Substitutions in a nanobody against a bacterial DUF2283 protein

The target was a bacterial DUF2283 domain-containing protein: MAEKLIFKYDSIGDILYIKRCQPYAEQESEELGDDIIVRLNPKTEEIENIEILFFSQRMQQDKELTLPFIADFGLANLI

The starting nanobody, numbered sequentially along its chain, was: DVQLVESGGGLVQPGGSLRLSCAASESYLSGHDIAWYRQGPGEQRELVAVIYAKGATHYADSVKGRFTISRDNAKNMVYLLMSNLRPEDTAVYYCNRLSGTPWGQGTQVTVSS

This is the structural model for those sequences.
């Protein structure tokens, strides 16, 4: 089944989380630049979590957010 | 439910250095992302630096090049080495899991001539 994306904002840290799953210790973390961190599945190397640090500051400066990802949008199959 | 205890704060002159320590009571820090935050007088708490479980680091622009976060998993410690301190760095410093709760007591850093 396709997984839903979960967005969570931590207002204290100013971090936007975009999650396919809960973070876990075995994930690899990689800094992509521009205050973007990804967490990767250690076996498949798929991106499982995206963290955008200093999110509100970035939105104030640029008015829009451009992320360095390629994505296909699809509705999740809940059946 | 693991306590994180901050220490190493103090009074320092501009241009000085301090090393803050974040200690856990158990082998809690291994496998977790740990962050330092700070709260200046009359300000909201803000993220300063992050060290991820696998060693990646990230810093606020205001401290890049001056602060270094590190971890020693064998000692169950995370550190913040602060160099070239400025009066604007005056704050209570807290360590926690990234986006975690609850907060510890913090450690006061005062940069003043």
């Amino acid at each position: 089944m396709a997984e839903k994306l979960i967005f969570k904002y931590d207002s204290i840290g100013d971090i936007l989380y975009i999650k396919r799953c809960q973070p876990y210790a075995e994930q690899e973390s990689e800094e992509l630049g521009d205050d973007i961190i990804v967490r990767l599945n250690p076996k498949t190397e798929e991106i499982e979590n995206i963290e955008i640090l200093f999110f509100s500051q970035r939105m104030q400066q640029d008015k829009e957010l451009t992320l360095p990802f390629i994505a296909d949008f699809g509705l999740a199959n809940l059946i | 439910d693991v306590q994180l205890v901050e220490s190493g704060g103090g009074l320092v002159q501009p241009g000085g250095s301090l090393r803050l320590s974040c200690a856990a009571s158990e082998s809690y820090l291994s496998g977790h992302d740990i962050a330092w935050y700070r709260q200046g007088p009359g300000e909201q708490r803000e993220l300063v630096a992050v060290i991820y479980a696998k060693g990646a680091t990230h810093y606020a622009d205001s401290v890049k090049g001056r602060f270094t976060i590190s971890r020693d998993n064998a000692k169950n410690m995370v550190y913040l080495l602060m160099s070239n301190l400025r009066p604007e760095d005056t704050a209570v410093y807290y360590c926690n899991r990234l986006s975690g709760t609850p907060w510890g007591q913090g450690t006061q850093v005062t940069v003043s001539s």

All structures and binding outcomes described here were predicted by computer, and none was measured in a laboratory.

The first variant, Y52->M + S99->T + G100->Q, was predicted to bind worse than the starting design. Binder Y52 had rested against target S29, I37 and E51, hydrogen-bonding to E51, while binder S99 had hydrogen-bonded to target D10 and Y17. Binder G100 had no steady partner. Methionine lacks tyrosine's hydroxyl, which may have mattered, but the variant could not be placed reliably on the target.

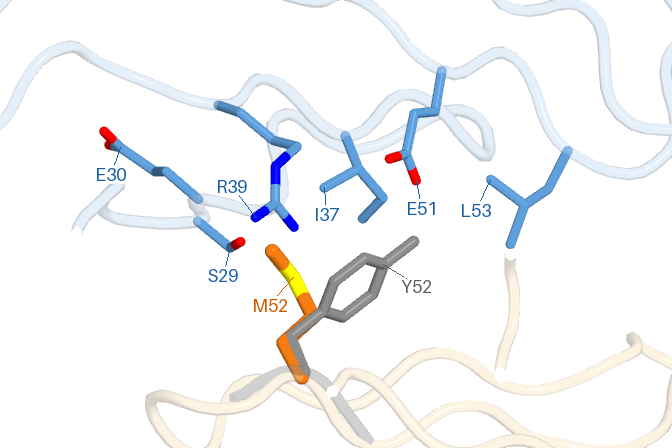
Y52->M is overlaid on the earlier pose near target S29, I37 and E51, with the old side chain gray, the new one orange and target residues blue. The close-ups each come from a single predicted structure, whose polar contacts are dashed; the description keeps to bonds found in a majority of the models.

On its own, A56->G was predicted to bind far worse than the start. Binder A56, in the CDR2 loop, had leaned on target S29, and the glycine variant had no dependable bound structure. Removing the methyl group may have cost a contact that this arrangement of the loop needed.

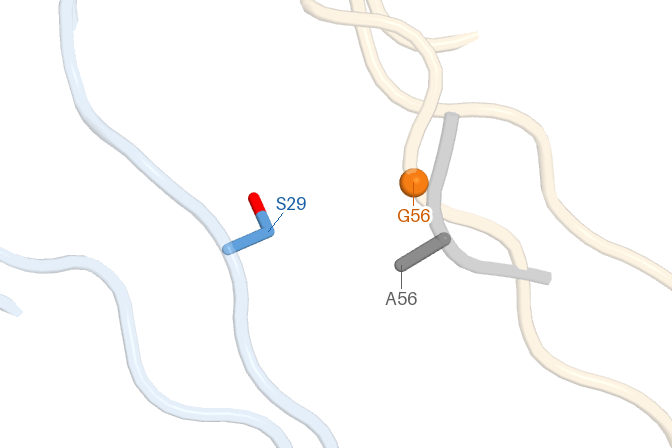
A56->G is shown beside target S29.

With Y52->S alone, the nanobody was predicted to bind worse, so the starting design remained the current lead. The variant's position was uncertain, but a short serine probably could not cover target S29, I37 and E51 as the ring had.

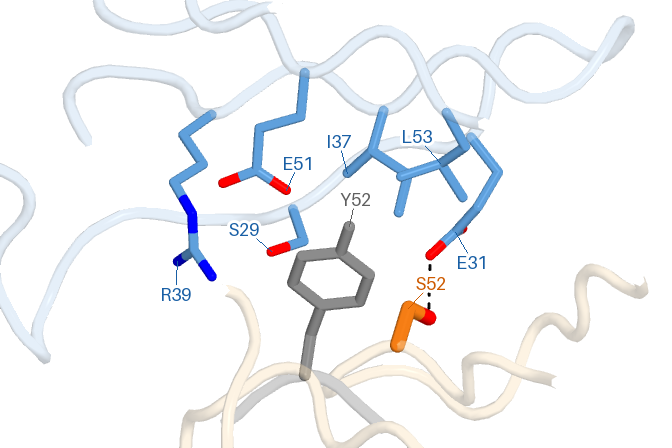
Y52->S is shown among target S29, E31, I37 and E51.

The CDR2 combination A53->I + H58->A + Y59->F was predicted to bind about as well as the current lead and was not kept. Binder H58 had hydrogen-bonded to target E31 and D35 and lain against D35, I37 and L53, whereas alanine only grazed D35 and L53. Binder I53 gained a contact with target A25, and F59 stayed at the fringe, near target F54. The gain may have offset the loss, or the histidine may have mattered less than its contacts suggested.

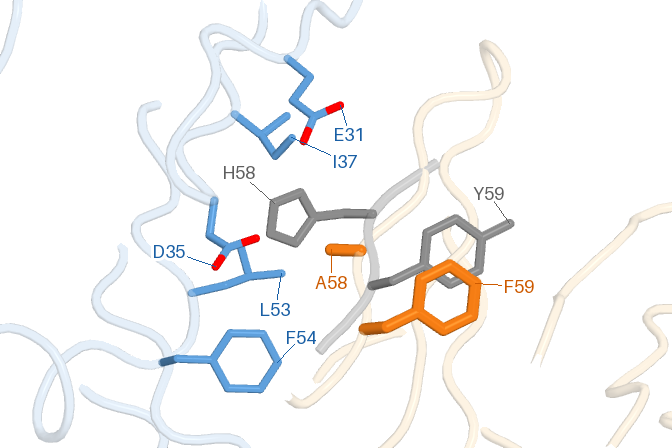
H58->A and Y59->F are shown with target E31, D35, I37, L53 and F54.

D33->N, in CDR1, was predicted to bind far worse. Binder D33 had formed a salt bridge with target R39, despite lying near the negative charge of target E51. Asparagine keeps roughly the shape but drops the charge, and no reliable complex emerged. This suggested that the attraction to the arginine outweighed any repulsion from the glutamate.

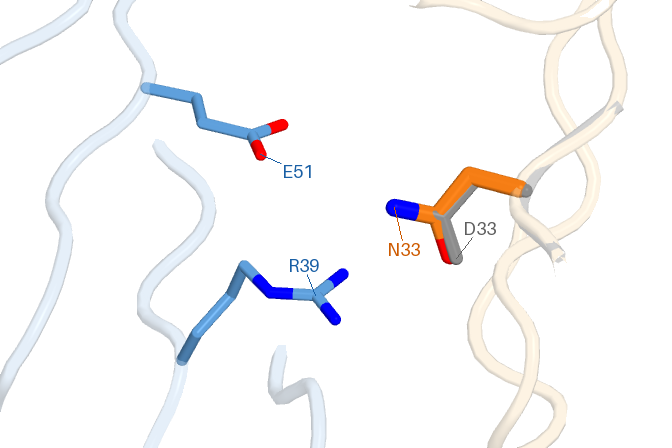
D33->N is overlaid on the earlier pose beside target R39 and E51.

S30->V + Y52->S + A56->G was predicted to bind far better and became the current lead. The nanobody shifted on the target. Its S52 hydrogen-bonded to target E31 and sat against I37, while its V30 and G56 lightly touched target A25 and E31, respectively. In CDR1, the backbone of binder G31 gained a hydrogen bond to target R39, and binder H32 settled against target Y24 and A25. Binder K54 lost its packing and salt bridge with target E28, and binder S99 its packing against target D10.

Two of these substitutions had been harmful alone, so their effects did not simply add. Shrinking both CDR2 side chains may have allowed a fit that neither change could reach separately, but S30->V was never tried alone and its share remained unknown.

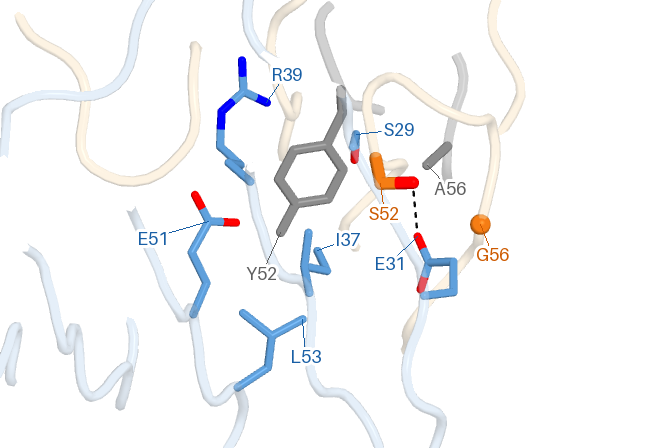
Y52->S and A56->G are shown with target S29, E31, I37 and E51.

Against this new lead, G56->L + Y59->L + S99->V was predicted to bind far worse. Binder L56 pressed on target E31, binder L59 still only brushed target F54, and binder V99 kept the contact with target Y17 and added P23. Elsewhere, binder D33 gained a hydrogen bond to target S29, but binder S52 lost its contact with target I37. A bulky leucine against a charged residue may have disturbed CDR2, though the contacts did not clearly explain so large a drop.

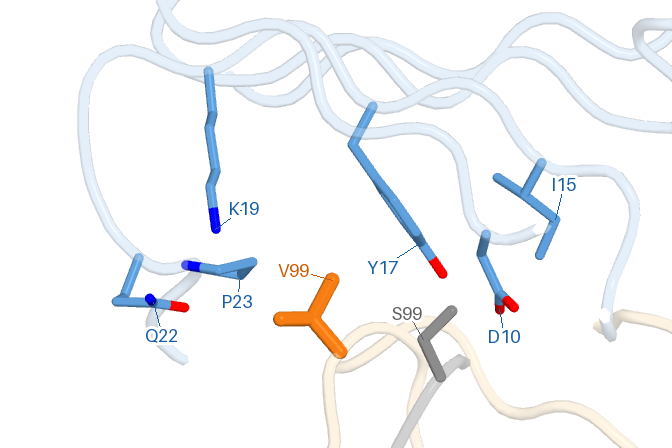
S99->V is shown near target D10, Y17 and P23.

The variant G31->P + G56->D + Y59->F was also predicted to bind far worse, and it had no trustworthy pose. Proline restricts the backbone and could have disrupted the hydrogen bond from binder G31 to target R39. Aspartate at binder position 56 could also have been repelled by target E31.

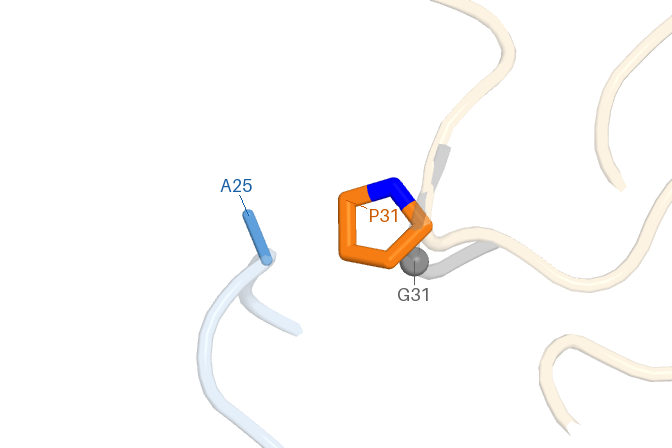
G31->P is shown near target A25.

I34->A, in CDR1, was predicted to bind better and was carried forward into the current lead. Neither isoleucine nor alanine made steady contact with the target, but binder L98 in CDR3 gained packing against target L53. The benefit was probably indirect, with the smaller side chain letting the neighbouring loops settle differently.

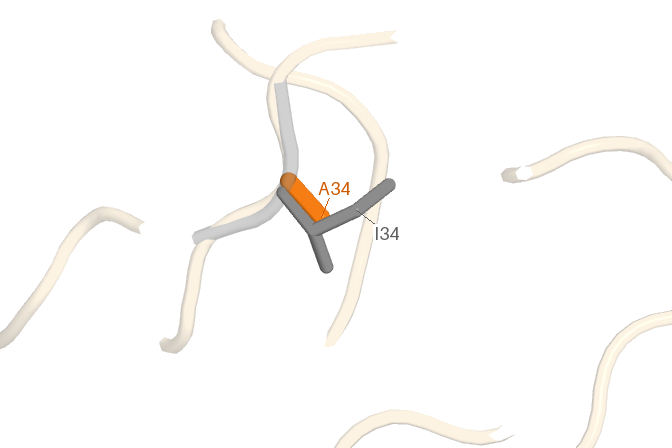
I34->A is shown with no target residue close enough to draw.

Combining G31->Y + D33->T + A53->T gave a variant predicted to bind far worse than the current lead. Binder positions 31 and 33 both lost steady contact, removing the backbone hydrogen bond and the salt bridge to target R39, while binder T53 only skimmed target S29. Binder H32, S52 and K54 also lost their packing against target Y24, I37 and E30, respectively. Releasing the arginine may therefore have loosened both CDR1 and CDR2.

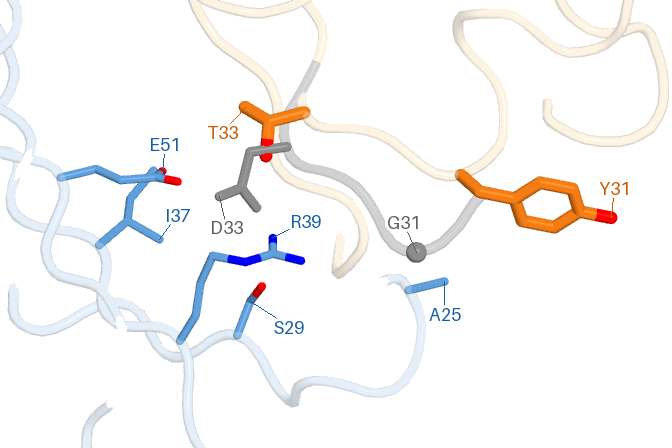
D33->T and G31->Y are shown with target A25, S29, R39 and E51.

Tried alone, Y59->F was predicted to bind about the same, and the lead was unchanged. Both rings made only glancing contact with target F54, so the tyrosine hydroxyl appeared to contribute little.

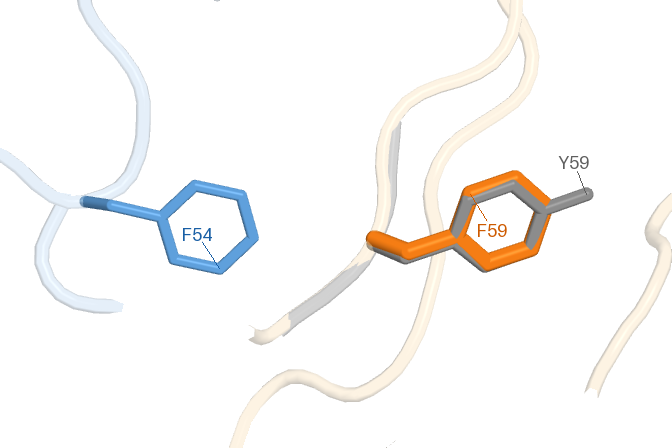
Y59->F is shown beside target F54.

V50->T + S52->Y + S99->A was predicted to bind far worse. In the lead, binder V50 lay against target L53, binder S52 hydrogen-bonded to target E31, and binder S99 hydrogen-bonded to target D10 and Y17. The variant made the first site more polar, returned a large ring to the second and removed the hydroxyl from the third. Any of these could have hurt, and no reliable structure was available to distinguish them.

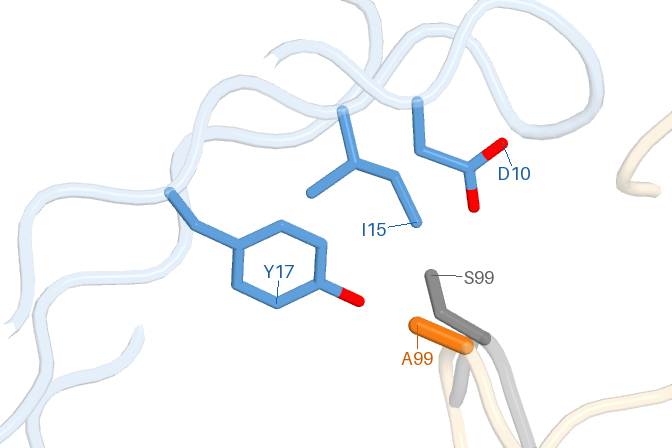
S99->A is overlaid on the earlier pose near target D10, I15 and Y17.

With G31->V + K54->Y + H58->Y, the nanobody was predicted to bind far worse, and its placement was unresolved. Binder K54 had by now formed a salt bridge with target E30, which tyrosine could not reproduce. Valine may also have strained the binder backbone near target R39, and the larger ring at binder position 58 may not have suited histidine's hydrogen-bond partners, target E31 and D35.

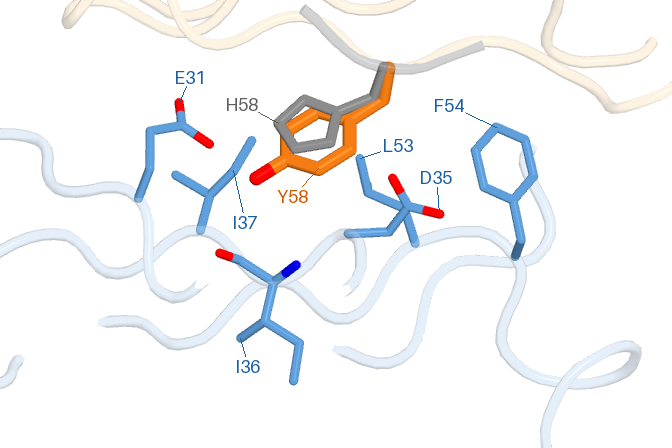
H58->Y is overlaid on the earlier pose among target E31, D35, I37 and L53.

The single substitution V50->E was predicted to bind far worse. Binder V50 had made a hydrophobic contact with target L53. Although the variant gave no convincing complex, a likely cause was the cost of stripping water from a charged glutamate to place it against a nonpolar surface.

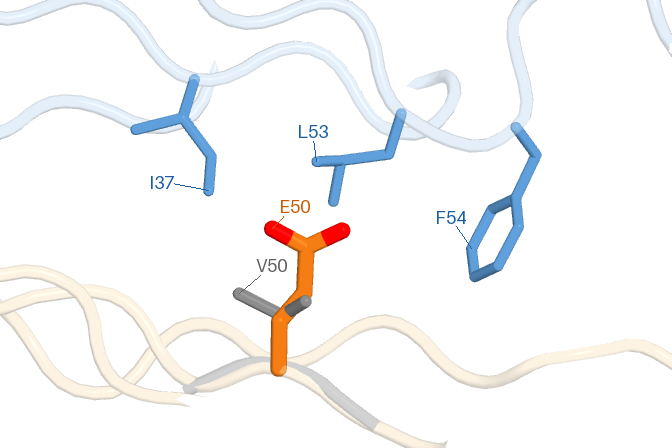
V50->E is overlaid on the earlier pose near target I37, L53 and F54.

S52->G was likewise predicted to bind far worse. Glycine kept only a faint touch on target E31, without serine's hydrogen bond or its packing against target I37, and binder L98 lost contact with target E51. Small size was apparently not enough here, and the serine side chain itself seemed to matter.

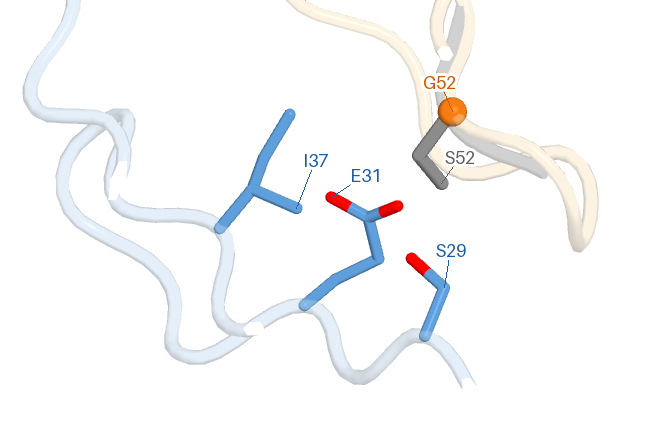
S52->G is shown with target S29, E31 and I37.

The D33->W variant was predicted to bind far worse and could not be positioned with confidence. In the lead, binder D33 hydrogen-bonded to target S29 as well as pairing with target R39. Tryptophan removed the charge and added considerable bulk. Like the asparagine and threonine variants, it pointed to a need for negative charge here.

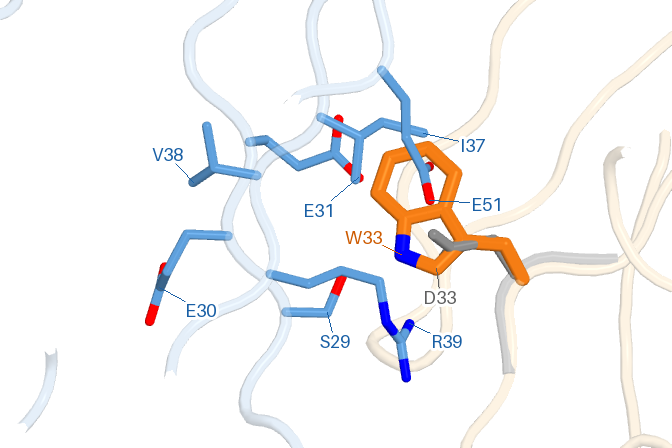
D33->W is overlaid on the earlier pose among target S29, I37, R39 and E51.

G31->Y + G56->E + S99->T was predicted to bind far worse, with no well-defined pose. Tyrosine may have altered the binder backbone that bonded to target R39, and glutamate would have brought a like charge toward target E31. Threonine kept a hydroxyl for target D10 and Y17 but added a methyl group, whose effect could not be separated from the rest.

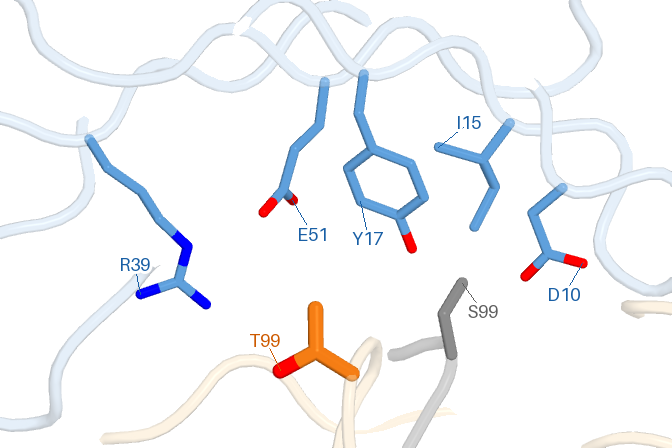
S99->T is shown near target D10, I15 and Y17.

A variant carrying G31->N + Y59->F + L98->G was predicted to bind far worse. Binder L98 had nestled against target I15, E51 and L53, and glycine left no side chain to fill that space. The bound structure was uncertain. Since Y59->F alone had been neutral, the loss of binder L98 or G31 was the likelier cause.

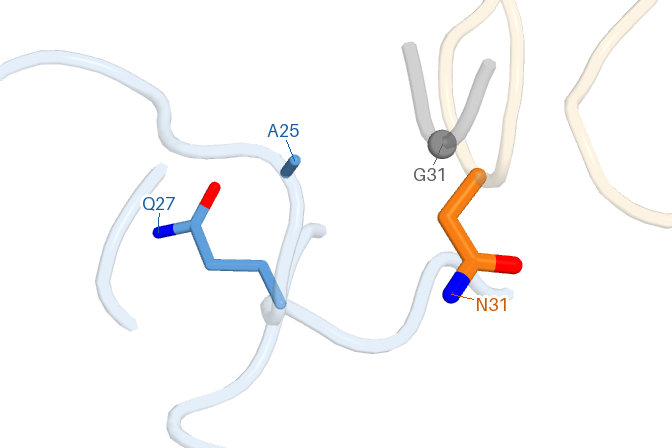
G31->N is shown near target A25 and Q27.

G31->M + S52->D + L98->I was predicted to bind far worse, again without a dependable pose. Aspartate would have set a negative charge beside target E31, where serine had made a hydrogen bond. Isoleucine branches closer to the backbone than leucine and may have fitted target I15 and L53 less well, while methionine replaced the flexible glycine that had bonded to target R39.

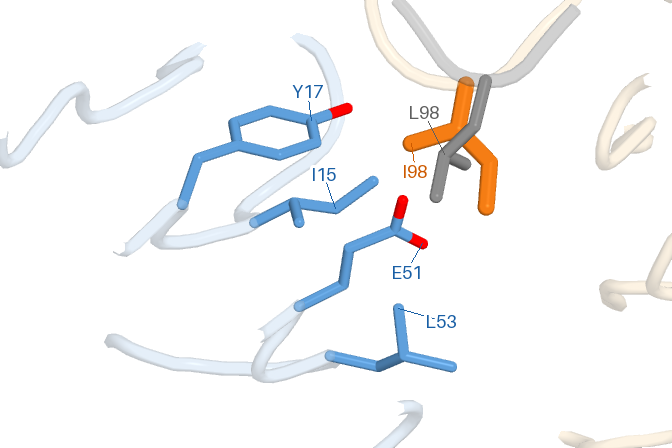
L98->I is shown with target I15, Y17, E51 and L53.

The best design overall carried S30->V + I34->A + Y52->S + A56->G. It was predicted to bind far better than the start, and its interface was modelled with confidence.

Its sequence was: DVQLVESGGGLVQPGGSLRLSCAASESYLVGHDAAWYRQGPGEQRELVAVISAKGGTHYADSVKGRFTISRDNAKNMVYLLMSNLRPEDTAVYYCNRLSGTPWGQGTQVTVSS

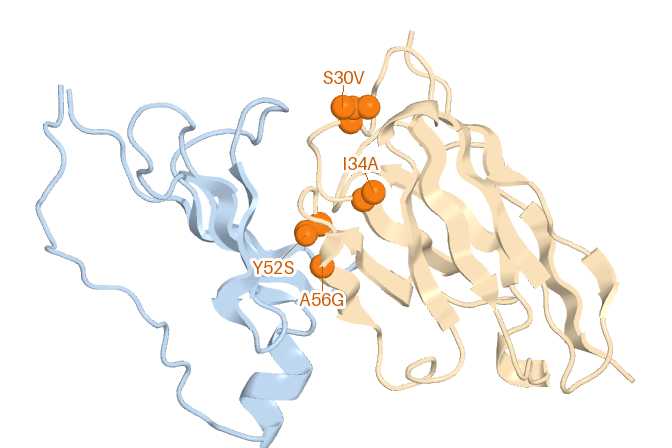
The final complex is shown with the target pale blue, the binder pale orange and the side chains that differ from the start as orange spheres.

The predictions favored a binder that held target R39 through a salt bridge from D33 and a backbone hydrogen bond from G31, with binder H32 against target Y24 and A25. Every replacement of binder D33 or G31 was predicted to bind far worse, although G31 was only ever changed alongside other residues. Nearby, alanine was preferred to isoleucine at binder position 34.

In CDR2, they favored serine at position 52 facing target E31 and I37, and glycine at 56, but these helped only when introduced together with binder V30. Hydrophobic binder residues L47, V50, A60 and L98 covered the target patch of I15, L53 and F54, while framework Y37 and R45 of the binder met target I12. Polar links joined binder K54 to target E30, binder H58 to target E31 and D35, and binder S99 to target D10 and Y17, though none was tested alone.

The predictions argued against removing the charge at binder position 33, adding one at 50, or trimming 52 to glycine. Less directly, they disfavored acidic or bulky side chains at 52 and 56, near target E31, and the loss of leucine at 98.